A binder for this site on adenine phosphoribosyltransferase from the Parcubacteria group must solve two chemical problems at once. It has to cover a largely nonpolar patch of helix surface, and it has to accommodate the mix of acidic and basic side chains around that patch. The binder here is a nanobody, numbered sequentially rather than by an antibody scheme. All structures and binding outcomes are computed predictions, untested by experiment.

Target sequence: MGYKEVFPKKHTLLVVIHAESVAQANRNTGVAFANGADGVFLINHALSVRELFGIHRALRRKWPKFFIGLNCLGMRSGEMFGIIPKSVSGFWSDDAGIQENDPDPVAEASAAWKIRQERSDWRGIYFGGVAFKYQEKVSDPGRMAQLAMPYLDVVTTSGDRTGSPPTVGKMCALRASVGDFPIAIASGITPENVADYLPYTDCFLVATGVSMSFTELDRERVALLAKILK

Starting nanobody: QVQLQESGGGLVQAGGSLRLSCAKSGRGFSIEAMGWFRQAPGKEREFVAAINWGTGKTNYADSVKGRFTILRDKGMNTAYLQMNSLEPEDTAVYYCAAIALDPRTGRRKAFWGQGTQVTVSS

Predicted structure:
């Protein structure tokens, strides 16, 4: 069940679908599958968690083996582990619960991990957000990643704004601090910039860089990025 | 066993220059990137510069752009940091890091040097 068992390639492409309906999610999953993505994440900007689970259930029937993960905006990791359906391939949280300035910086993350350990039926990959949108204020993003490692499967990070990539310096610091532990970027990656990150990053969670609109993937850009990561 | 050999630090007056070097020794890993970090007393460690080993593309912290240059010599498995126009604020321990891949397993590892003191006097 380790990351490399699920994603054996040097670099993994997971495209992000802003889910609206079963039809829209199915169409975009088809684009991802046909154009070389390794899987998808569904995000619920306008939908409830219950509605997102329904979309996932429908997609799992049509795509029994494809990686289909969820990011349930507004849900804490511990809440999600308690309810995540067992057929969900991965869970992505923007906040793994590491608080740099807290007297016990791992308190939330460790509590969530305990709930996950009690969910022996869920064997998916947990992408936990570390140093999201606080890059300029985080003094040592590598140290935060080290603190997080016991409580997630993939250290996942973003740039300082929606749609912005992290700096190469931040990614270098993360890689240097956690060795071969899996690292993902969750914002700002495009076919034009991805090469800058290849030494530091195992997985790319990509929305804007491969989309023609907020809700629709661009097949040509998915294929282009998949080819670079091949 | 892979090791990083650092050299080139020391004491220099403001406006002066130093060149740091970092050589990877040992077999079994291929370098994907090399770079430097620095840590001043009482401050957090910060990124300075990195070079992509395959492409030669460089990235710099804003505080050193235009003054520092990172270079690579692939034949010697060595990176260099040329530090010009040094300021007292550049005083720190400089740590070399290498990101390398075991081509047999596909696993990456990070290697760190022991650190080299750079002191810039006014």

At the start, the nanobody's framework residues F37, F47 and W112 lie along the target helix bearing G169, C172, A173 and A176. Binder A33 and I99 meet target Y200, while binder K57, R107 and R108 form salt bridges with target D196, D180 and D202, respectively. Each variant is made from the running best, initially this design.

Q: What does I99E+R107H, in CDR3, do to the starting design?

A: It is predicted to impair binding severely. Binder I99 originally rests against target R175 and Y200, and binder R107 pairs with target D180. The variant cannot be placed reliably, so its contacts are unknown. Putting a carboxylate in a nonpolar contact and replacing a salt-bridging arginine with mostly neutral histidine could both be costly. Neither change is kept.

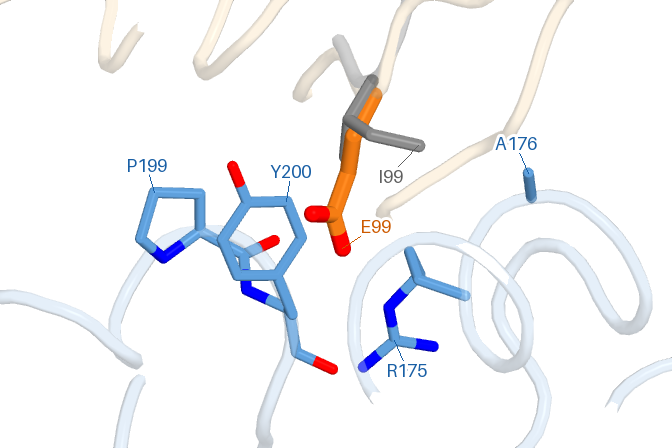
I99E near target R175, A176, P199 and Y200, with the variant overlaid on the earlier pose, the old side chain gray, the new one orange and target residues blue. The close-ups each come from a single predicted structure, whose polar contacts are dashed; the text counts only contacts that most of the models share.

Q: How does G54R+K109R compare with the starting design?

A: Binding is predicted to improve, and this variant becomes the running best. Neither position 54 in CDR2 nor 109 in CDR3 touches the target consistently before or after, so the contacts do not explain the gain.

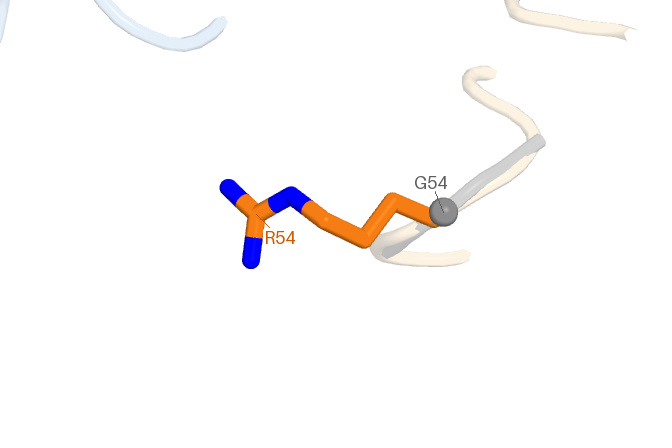
G54R, with no target residue near enough to be drawn.

Q: What follows from shortening two side chains with E32D+I99V?

A: The pair is predicted to impair binding greatly and is dropped. In CDR1, D32 still meets target P199. V99 retains target R175 and Y200 but loses A176, which I99 reaches in the running best. Binder R108 also trades its backbone hydrogen bond to target D180 for a bond to the backbone of target K10. Looser packing may contribute, but neither change is isolated.

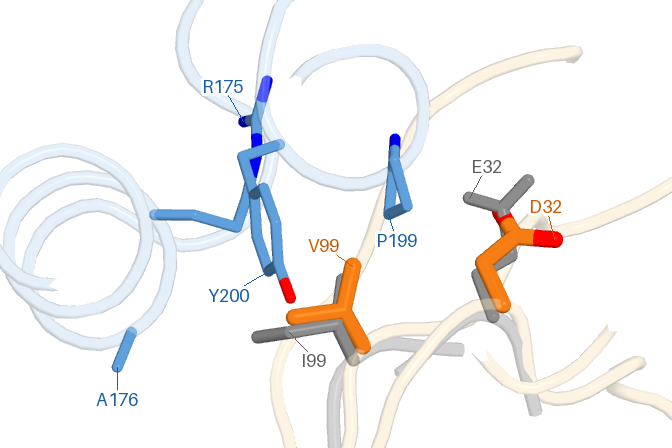
I99V and E32D with target R175, A176, P199 and Y200.

Q: How does K57G+R108T+A110I fare?

A: A large loss of binding is predicted, so the running best stands. Glycine at 57 removes the salt bridge to target D196. Binder R108 has a salt bridge to target D202 and hydrogen bonds to H11, D180 and L198, whereas the short T108 only grazes target K10 and D180. I110 lies against target R175 instead of A176. Losing the charge pairs is a plausible cause, although the added bulk at 110 may also matter.

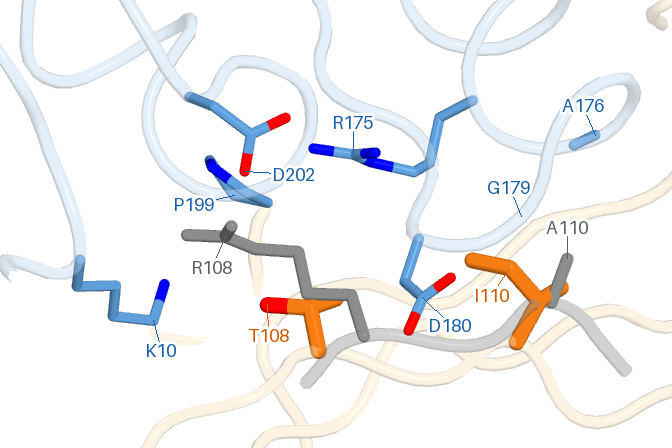
R108T and A110I among target K10, R175, A176, D180 and D202.

Q: What is the effect of N52D+R109K?

A: This variant is predicted to impair binding and is set aside. Binder N52 brushes target A195 and P199, and D52 adds only a glancing contact with Y200. The restored K109 touches target D180, but binder I99 loses target A176 and binder R108 loses its backbone hydrogen bond to D180. One possibility is that aspartate brings a charge to the interface without a partner to offset it.

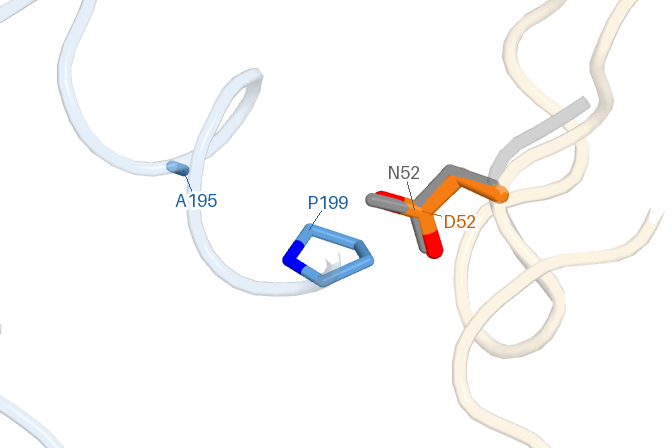
N52D beside target A195 and P199.

Q: What happens with E32S+A50M+L101I, one change in each CDR?

A: Together they are predicted to impair binding sharply, and none is carried forward. S32 stays on target P199, and I101, like the leucine, only skims target K10. A50 lightly touches target C172 and Y200, whereas M50 presses against V168 and C172. Meanwhile, framework F47 loses target C172, F37 loses target A176, and E44 loses target D140. Methionine may be wedging the framework away, a reminder that new contacts can come at the expense of existing ones.

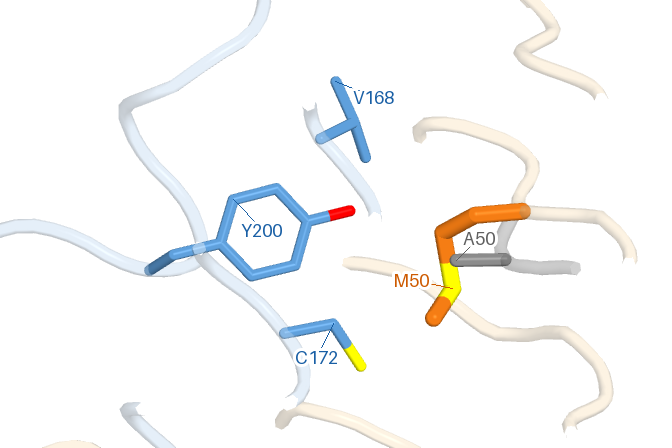
A50M with target V168, C172 and Y200.

Q: How does the design respond to A33I+R107F?

A: Predicted binding is much weaker, and the running best is unchanged. I33 contacts the same target residues as alanine, P199 and Y200, while binder I99 slips off target A176. F107 lies against target K4 and D180 but cannot form arginine's salt bridge. Crowding at 33, the lost charge at 107, or both could be responsible.

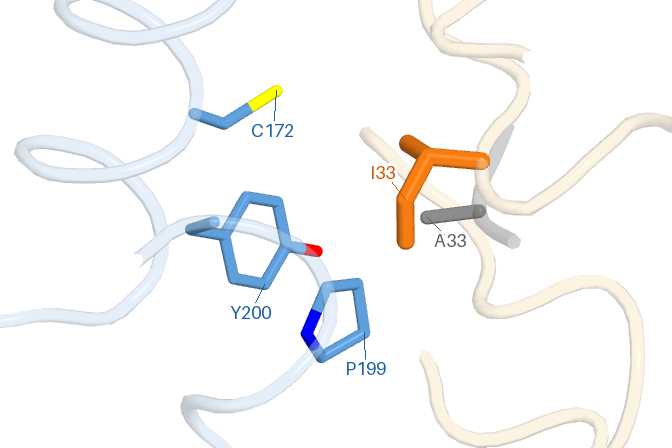
A33I with target C172, P199 and Y200.

Q: What does A33M+I99Y do?

A: It is predicted to impair binding heavily and is discarded. In the running best, A33 and I99 both sit against target Y200, with A33 also on P199 and I99 on R175 and A176. No dependable bound arrangement emerges for the variant, which suggests that this space may not hold methionine and tyrosine together.

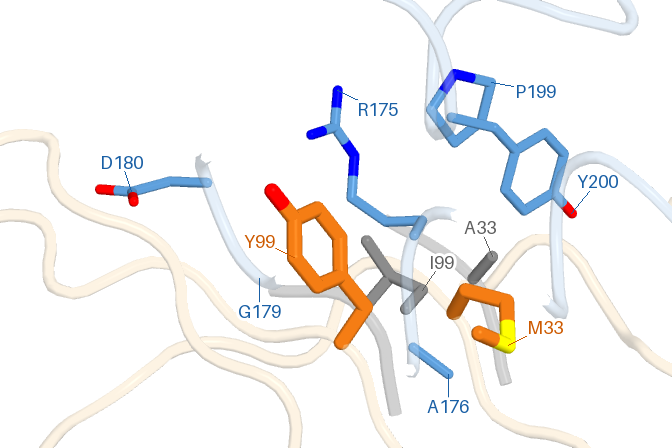
I99Y and A33M near target R175, A176, P199 and Y200.

Q: What comes of replacing adjacent arginines with R107L+R108E?

A: The prediction is a severe impairment of binding, so both arginines stay. They pair with target D180 and D202, and R108 also hydrogen-bonds to target H11. The variant's position on the target is too uncertain to assign contacts. Leucine cannot pair with an acid, and glutamate would probably be repelled by D202.

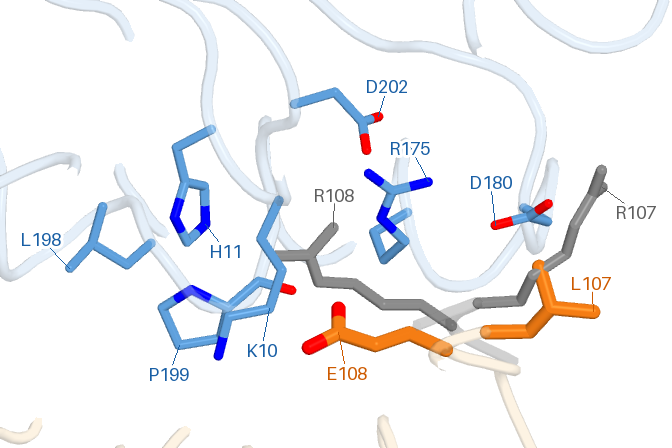
R108E and R107L overlaid on the earlier pose, near target K10, H11, R175, D180 and D202.

Q: How does K57P+I99V compare with the running best?

A: It is predicted to impair binding by a wide margin and is not kept. P57 gives up the salt bridge to target D196, and proline may also strain the CDR2 backbone. V99 again keeps target R175 and Y200 while losing A176. Both variants lacking K57 fare badly, which suggests that its charge pair matters, though neither tests it alone.

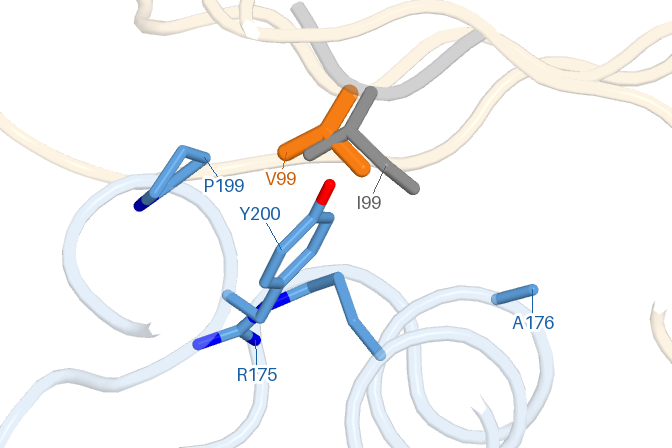
I99V with target R175, A176, P199 and Y200.

Q: What is the result of T58A+I99V+G106H?

A: This combination is predicted to improve binding and becomes the running best. Where G106 has no lasting contact, H106 rests against target K9 and K10, hydrogen-bonds to the backbone of P8, and bonds through its own backbone to K4. Binder N52 gains a hydrogen bond to the backbone of target A195, and binder R108 no longer holds its charge close to target R175. Position 58 remains out of contact, and V99 loses target A176 as before.

Valine at 99 is therefore compatible with a better design, despite appearing in two poor variants. The new foothold at 106 is a likely source of the gain, but the three changes cannot be separated.

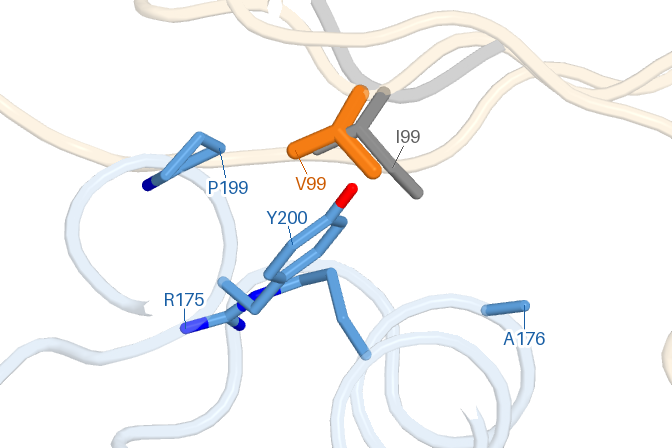
I99V beside target R175, A176, P199 and Y200.

Q: What does moving a negative charge with E32V+L101D do?

A: Binding is predicted to be impaired, leaving the running best in place. V32 keeps the contact with target P199, and D101 turns leucine's packing against target K10 into a salt bridge. However, binder H106 loses its hydrogen bonds to target K4 and P8, binder N52 loses its bond to target A195, and binder R108 comes near the like charge of K10. The new salt bridge apparently does not repay these losses.

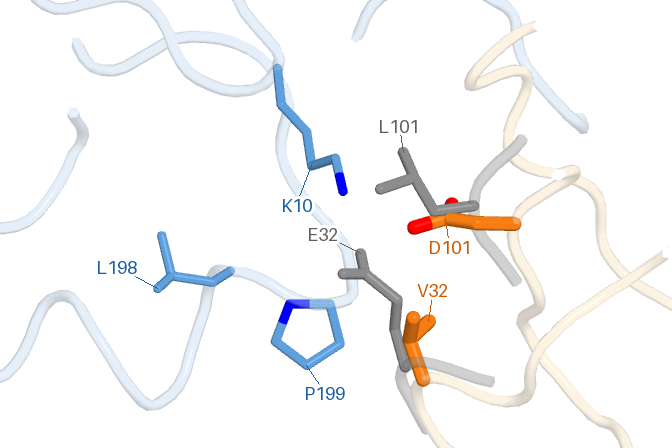
E32V and L101D with target K10, L198 and P199.

Q: How does A100L+R107K fare?

A: It is predicted to improve binding, and both changes join the running best. Position 100 makes no consistent target contact with either side chain. K107 keeps the positive charge and lies against target K4 and D180, as arginine does. Binder R108 gains contact with target Y200 and hydrogen-bonds to the backbone of T201 instead of L198, while binder R109 reaches target G179. CDR3 may be settling into a better fit, through either change.

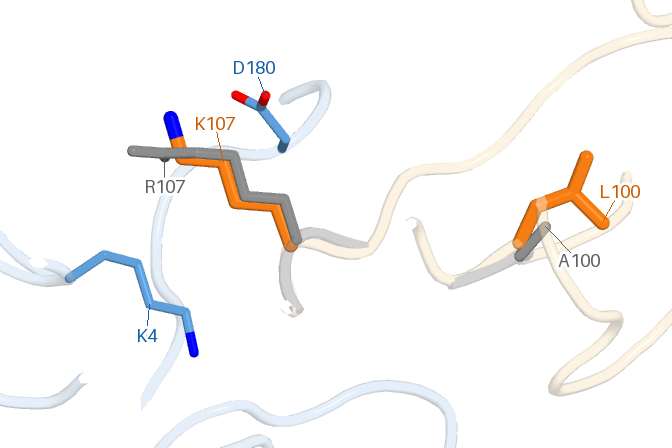
R107K and A100L with target K4 and D180.

Q: What happens with A33K+H106Q?

A: These changes are predicted to impair binding drastically and are not adopted. The variant has no trustworthy placement on the target. Lysine would put a long, charged side chain where A33 meets target P199 and Y200, and glutamine may not reproduce the fit of H106 against target K4, P8, K9 and K10.

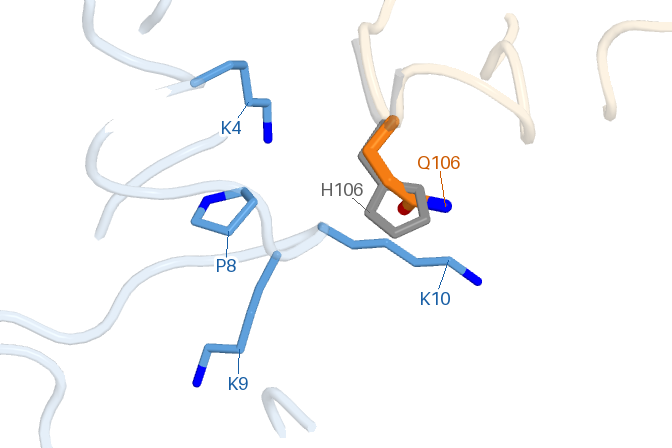
H106Q overlaid on the earlier pose, near target K4, P8, K9 and K10.

The overall best design carries G54R+T58A+I99V+A100L+G106H+R107K+K109R. It is predicted to bind far better than the start, and its interface is modelled with confidence.

Final nanobody: QVQLQESGGGLVQAGGSLRLSCAKSGRGFSIEAMGWFRQAPGKEREFVAAINWRTGKANYADSVKGRFTILRDKGMNTAYLQMNSLEPEDTAVYYCAAVLLDPRTHKRRAFWGQGTQVTVSS

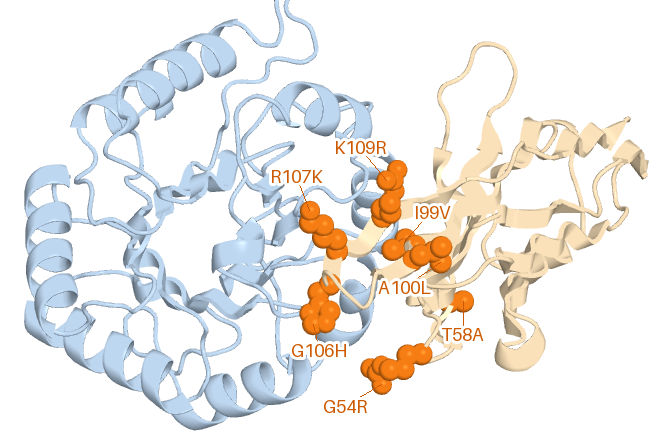
The whole final complex, with the target pale blue, the binder pale orange and side chains that differ from the start as orange spheres.

For this target, the predictions favor compact nonpolar side chains at the center: alanine at binder positions 33 and 50, and valine or isoleucine at 99, around target C172, R175, P199 and Y200. The aromatic framework residues F37, F47 and W112 cover the adjoining helix surface, although no variant tests them. At the rim, the predictions favor long, positive side chains, with K57 facing target D196, lysine or arginine at 107 beside target D180, and R108 reaching target D202 and H11. Histidine at 106 extends the interface to the target's N-terminal segment.

The things to avoid, all inferred from combined changes, are extra bulk at 33 or 50, charged or aromatic residues at 99, an acid at 52, loss of the positive rim charges, and new contacts that displace existing packing or hydrogen bonds.